# Reading a Nanobody Interface, One Mutation at a Time

How does a small binding domain hold a surface that is greasy in one place, polar in the next and charged at the edge? Nonpolar side chains need nonpolar neighbors, while polar and charged ones need partners of their own. The target here is a DUF1311 domain-containing protein from Enterobacterales, and the binder is a nanobody. No structure or outcome below was measured: every verdict on binding is a prediction, resting on how a modelled interface scores.

Target sequence: MNHTKIVPSLFVFIPFVLHASNPCSDIKLSAQVFLCSKVTFEHSDSELNNTYKNLLSTVRKEYSTQPDLAVEYIEKIKSSQRAWLNFRDANCAVYSFQIDEKSQAYDTAMYSCKNDMTRERIEGLKDILAQ

Starting nanobody: QVKLQESGGGLVQPGGSLRLSCASSVPVSRLYNMGWYRQAPGKQRELVAGILRGGVITYADSVKGRFTISRDDAKNTVFLQMNSLTTEDTAVYYCNAFHLVGNDLVSYWGQGTQVTVSS

Residues are numbered sequentially along each chain. The target's site combines helices with loops. It offers nonpolar side chains (I27, L29, V33, I99, A105, A109), small polar ones (S37, T40, S112) and charged ones (D116, R119). In the starting model, the binder's F98, in CDR3, sits against the target's I27, L29, S30 and V33. Its L52, in CDR2, meets C36 and T40, and its R53 forms a salt bridge with D116. Each design below changes the running best, which is replaced only when a new design ranks better.

## 1. T58→N

What happens when the threonine at the end of CDR2 becomes asparagine?

Prediction: the mutation is neutral, and the starting nanobody stays the running best. T58 makes a side-chain H-bond to the backbone of the target's C24 and rests against C24 and S25. N58 does all of this too. Both side chains are small and polar, which probably explains why the calculation hardly separates them.

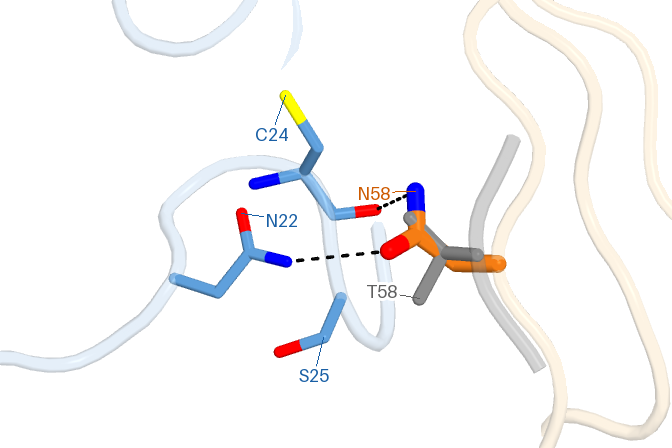
Close-up of T58→N with target residues N22, C24 and S25; the old side chain is gray, the new one orange and the target blue. The close-ups each come from a single predicted structure, whose polar contacts are dashed; the discussion ignores those that don't recur across predictions.

## 2. N33→F

CDR1 places N33 beside the target's I27. How does phenylalanine compare there?

Prediction: this design scores above the starting nanobody and becomes the running best, so F33 is carried forward. N33 touches only I27, whereas F33 reaches both I27 and V33. A large aromatic ring likely suits these two nonpolar residues better than a polar amide does. The gain comes despite losses elsewhere in the model: R53's salt bridge with D116 and T58's H-bond to the C24 backbone both disappear.

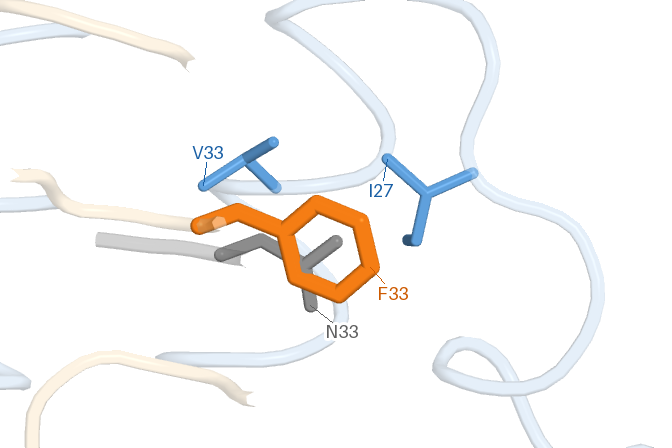
Close-up of N33→F with target residues I27 and V33.

## 3. G54→R

G54, in CDR2, lies near the target's acidic D116 but makes only slight contact with it. What does an arginine do here, as a single change?

Prediction: the mutation is disfavored by the calculation, and the running best keeps G54. Yet R54 gains both close contact and a salt bridge with D116, the pairing that opposite charges should favor. The listed contacts do not explain the loss. A new salt bridge in a model is no guarantee of a better score.

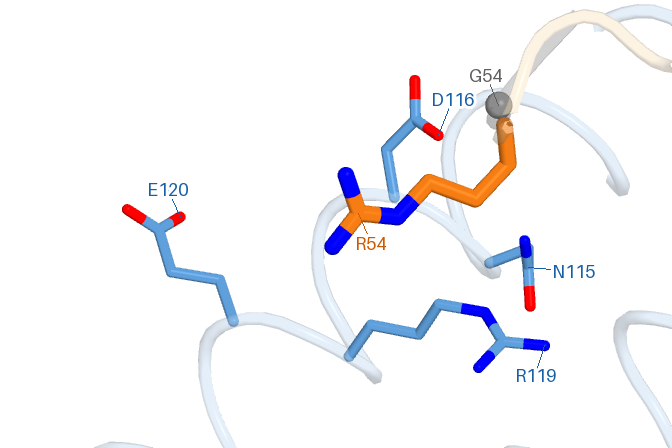
Close-up of G54→R with target residues N115, D116, R119 and E120.

## 4. G54→R, G55→S and T58→N

What if the same arginine arrives together with two other CDR2 changes, serine at 55 and asparagine at 58?

Prediction: the trio is beneficial, and R54, S55 and N58 all join F33 in the running best. R54 lies against D116, this time without a salt bridge. G55 had no steady target contact, while S55 H-bonds to the target's N115. N58 touches S25 as well as C24, where T58 had kept only C24. Nearby, L47 gains S25, L52 gains S37 and R53 gains S112, though V56 loses T40. Serine's polar side chain may help by giving N115 a partner, but the three mutations came together and the credit cannot be divided.

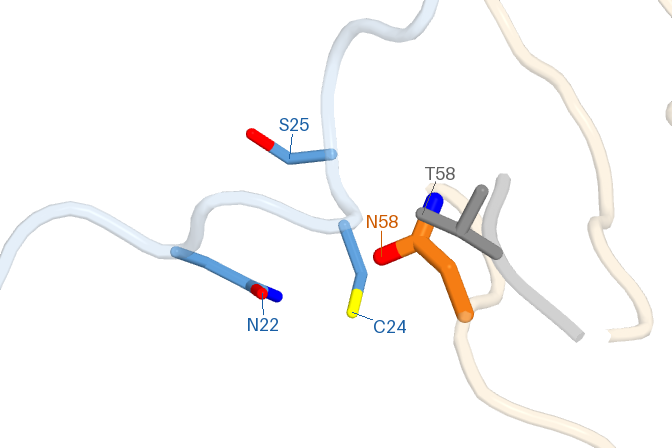
Close-up of T58→N with target residues N22, C24 and S25.

## 5. Y32→T

Y32, in CDR1, lies against the target's T108, A109 and S112. What follows from replacing this large aromatic residue with a small threonine?

Prediction: a gain, so T32 enters the running best. On its own contacts this looks surprising, since T32 only grazes V33, T108 and S112, and L105 also loses T108. Elsewhere, however, R53 gains an H-bond to the target's Y95 and lies against it, and L52 gains S112. One inference is that the smaller side chain leaves its neighbors room to settle differently, though the contacts alone cannot prove it.

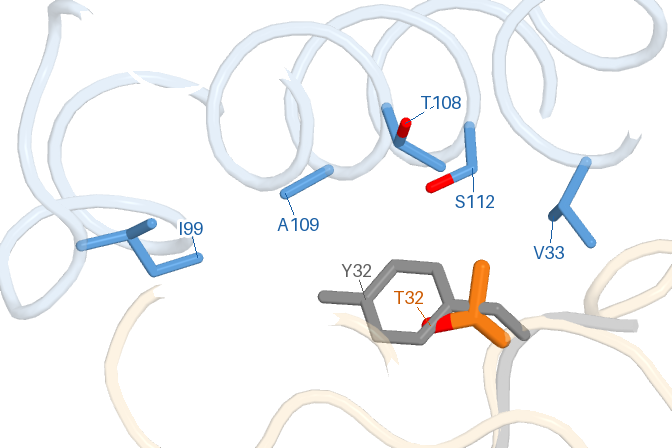
Close-up of Y32→T with target residues V33, I99, T108, A109 and S112.

## 6. R54→H, S55→Y and L105→D

Two of these mutations fall in CDR2, and the third puts an acid in CDR3 where L105 meets the target's S30 and V33. How does the set fare?

Prediction: a large loss, leaving the running best unchanged. H54 still touches D116. Y55 gives up the H-bond to N115 and lies against T40 and R119 instead. D105 makes only faint contact with S30, V33, A105 and T108. A charged side chain is probably a poor match for nonpolar V33, but the design does not show how much of the loss belongs to each mutation.

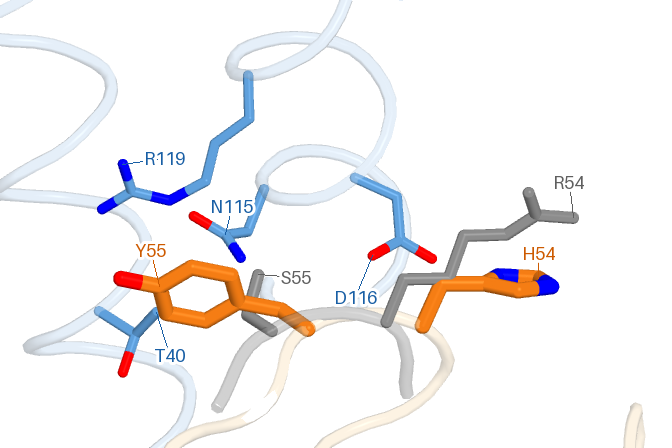
Close-up of S55→Y and R54→H with target residues T40, N115, D116 and R119.

## 7. I57→P, L100→T and G102→K

I57 in CDR2 touches the target's C24, C36 and T40, while L100 in CDR3 touches I99 and A105. G102, also in CDR3, just grazes I99. What happens when all three change?

Prediction: the design ranks worse, and the running best stands. P57 has no steady target contact, T100 keeps I99 but loses A105, and K102 adds only a faint touch on Q98. L52 also loses S112, and R53 loses its packing on Y95. Less nonpolar contact at 57 and 100 is a plausible cause, but the mutations were not separated.

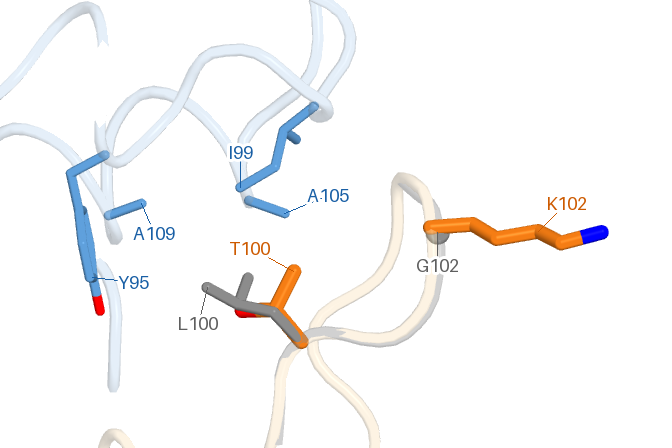
Close-up of L100→T and G102→K with target residues Y95, I99, A105 and A109.

## 8. R54→K

Does it matter which positively charged residue faces D116 from position 54?

Prediction: hardly at all; lysine scores level with arginine, and the running best keeps R54. Both side chains lie against the target's D116. Since both carry a positive charge beside an acid, the near tie makes chemical sense.

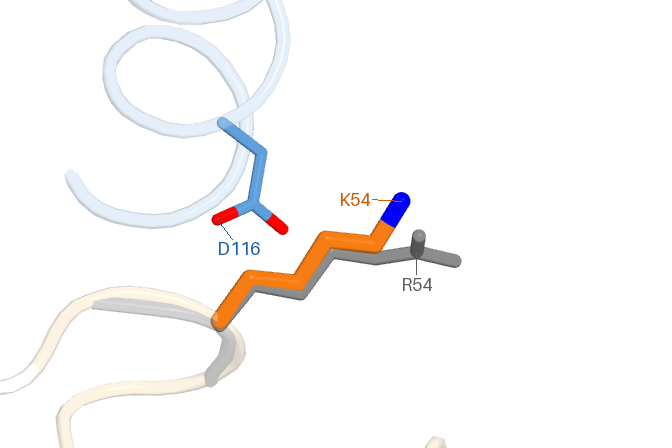
Close-up of R54→K with target residue D116.

## 9. S55→P, I57→F and L105→W

Here CDR2 receives a proline and a phenylalanine, while CDR3 receives a tryptophan. Can the interface take them together?

Prediction: the combination is strongly deleterious, and the running best is unchanged. The residues replaced had an H-bond to the target's N115 (S55), contacts with C24, C36 and T40 (I57), and contacts with S30 and V33 (L105). The model does not place the new design reliably, so its contacts cannot be compared or the loss pinned on one mutation. Added bulk at 57 and 105 may be hard to fit, but that is only an inference.

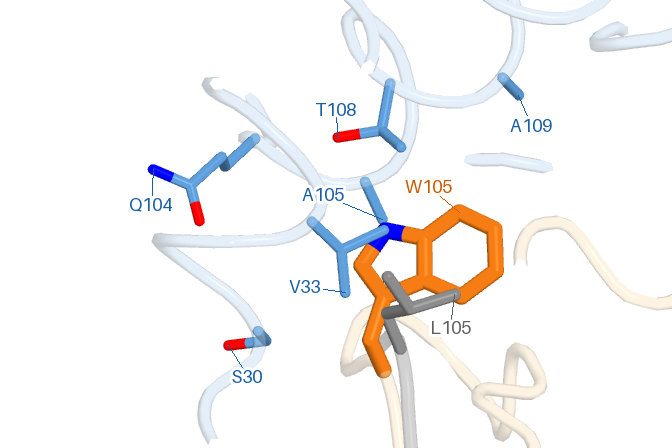
Close-up of L105→W with target residues S30, V33, Q104, A105, T108 and A109.

## 10. F98→L

F98 in CDR3 touches four target residues: I27, L29, S30 and V33. Can leucine, also nonpolar but not aromatic, stand in for it?

Prediction: this one scores far below the running best, which keeps F98. L98 holds only V33, and F33 loses its own contact with V33. New contacts from L100 to A109 and from N103 to S103 do not make up the difference. Leucine is smaller and lacks the flat ring, so it probably covers less of this patch.

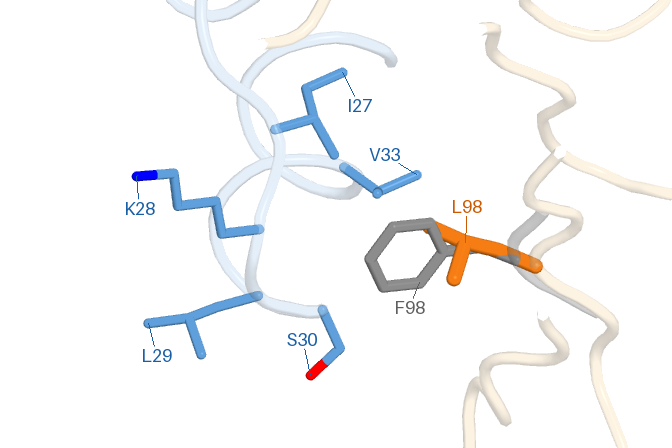
Close-up of F98→L with target residues I27, K28, L29, S30 and V33.

## 11. S55→K

S55 H-bonds to the target's N115. How does a long, positively charged lysine do in its place, with nothing else changed?

Prediction: a severe loss, so S55 stays in the running best. K55 gives up the N115 H-bond and lies against R119, while I57 loses T40. Lysine and arginine are both positively charged, so their closeness is likely unfavorable.

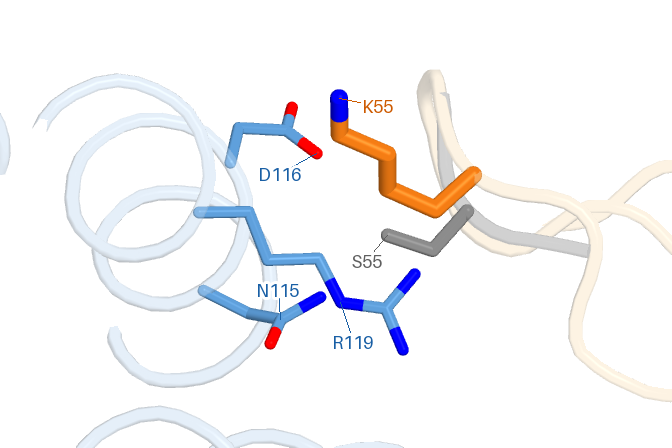
Close-up of S55→K with target residues N115, D116 and R119.

## 12. L52→T

L52, in CDR2, rests against the target's S37, T40 and S112. Would threonine serve as well?

Prediction: no; the mutation is heavily disfavored, and the running best retains L52. The new design has no reliably modelled placement, so there are no new contacts to read. Threonine is smaller and more polar than leucine, and probably fills this space less well.

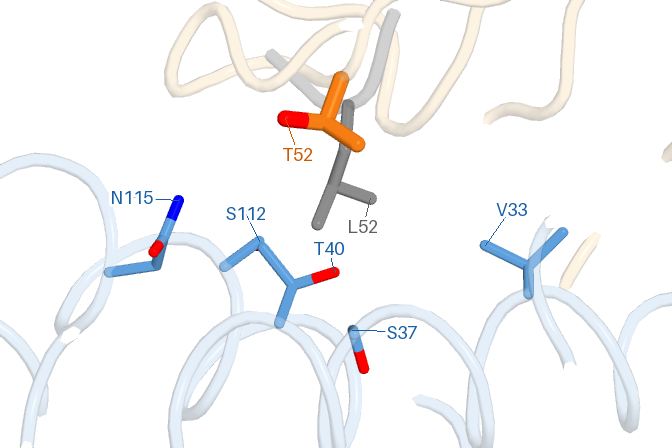
Close-up of L52→T, the variant laid onto the earlier design's pose, with target residues V33, S37, T40, S112 and N115.

## 13. F98→G

What remains if the side chain at position 98 is removed altogether?

Prediction: the design ranks far worse, and F98 remains in the running best. G98 has no steady target contact, and the whole binder shifts in the model. Some contacts appear, such as T32 with V33 and L100 with S30, while others vanish, including L52 with S112 and I57 with T40. Y37 trades its H-bond to the I27 backbone for one to D26. Glycine has no side chain to fill the nonpolar patch, which likely accounts for much of the loss.

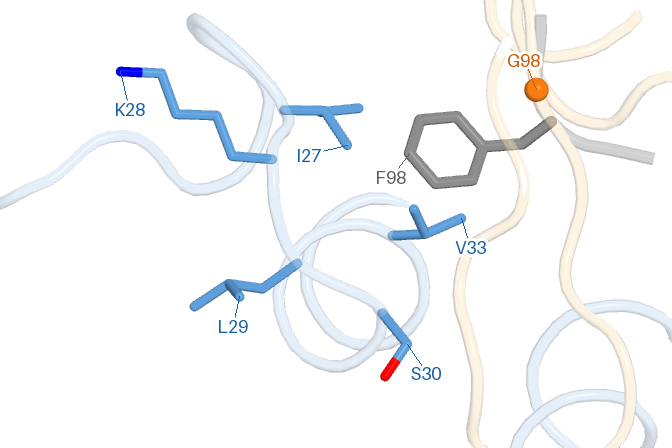
Close-up of F98→G with target residues I27, K28, L29, S30 and V33.

## 14. F33→S

F33 touches the target's I27 and V33. How does a small polar serine compare?

Prediction: the mutation is deleterious, and the running best keeps F33. S33 barely reaches V33 and loses I27, while I57 loses T40. Serine is probably too small and too polar to cover these nonpolar residues.

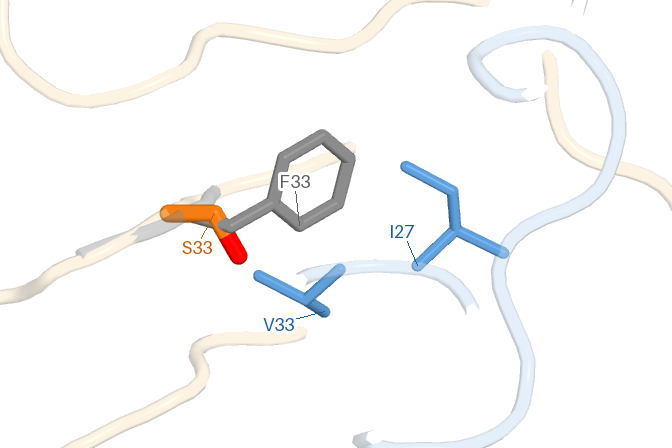
Close-up of F33→S with target residues I27 and V33.

## 15. I57→L, L100→I and G102→P

Two of these swaps keep a nonpolar side chain of similar size, and the third places proline in CDR3. Does the interface tolerate the set?

Prediction: it falls far below the running best, which stands. L57 keeps C24 and T40 but loses C36. I100 keeps I99 and exchanges A105 for A109. P102 forms a backbone-to-backbone H-bond with the target's D100, but N103 loses both its side-chain H-bond to the D100 backbone and its packing there. The disturbed contact at D100 may matter, but no single mutation can be blamed.

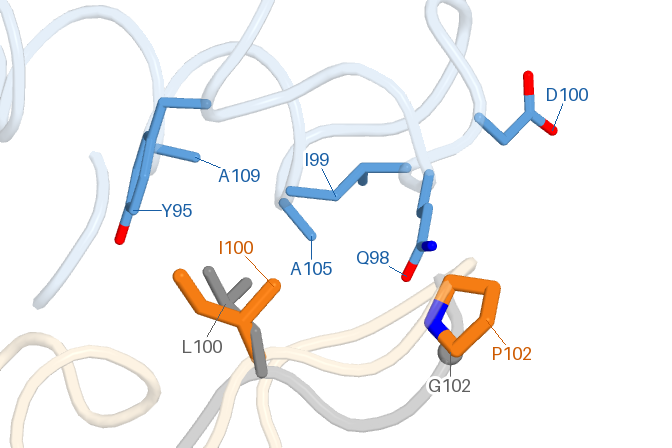
Close-up of L100→I and G102→P with target residues Y95, Q98, I99, D100, A105 and A109.

## The best design

The overall best is the design from section 5, with T32, F33, R54, S55 and N58. It is predicted to rank far better than the starting nanobody.

Final nanobody: QVKLQESGGGLVQPGGSLRLSCASSVPVSRLTFMGWYRQAPGKQRELVAGILRRSVINYADSVKGRFTISRDDAKNTVFLQMNSLTTEDTAVYYCNAFHLVGNDLVSYWGQGTQVTVSS

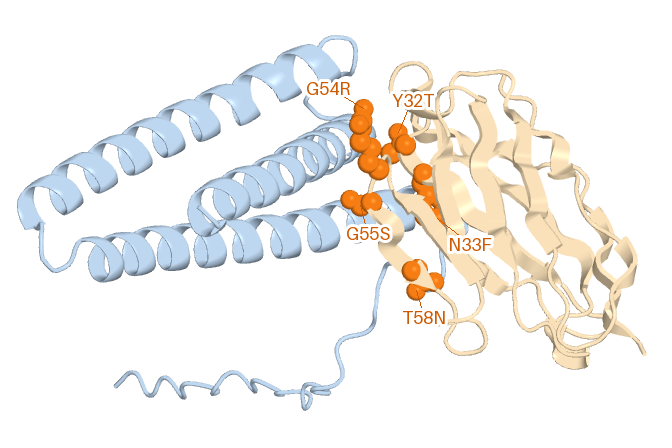
The whole final complex, target pale blue and binder pale orange, with the side chains that differ from the start as orange spheres.

## What this target wants from a binder

The predictions favor a nonpolar core. Position 98 has the clearest demand: phenylalanine over I27, L29, S30 and V33, with leucine and glycine both far worse. Position 33 also favors phenylalanine over asparagine or serine. At position 52, leucine is strongly favored over threonine.

The polar rim asks for small, well-matched groups. Serine at 55, facing N115, is strongly favored over lysine; tyrosine and proline appeared only in losing combinations. Position 58 accepts threonine or asparagine, judging by the single swap in the starting design. Position 54 takes arginine or lysine equally well beside D116, but arginine helped only in company, so charge alone is not a recipe. At 32, threonine is favored over tyrosine, a reminder that more contact is not always better.

Other lessons are less certain. I57, L100, G102 and L105 were changed only in groups, and every such group lost, so keeping them is the cautious choice. R53, which pairs with D116 and Y95 in the final model, was never varied, nor were Y37 and N103. The predictions advise against shrinking the nonpolar core, placing a positive charge at 55 near R119, or judging a mutation by one attractive new contact.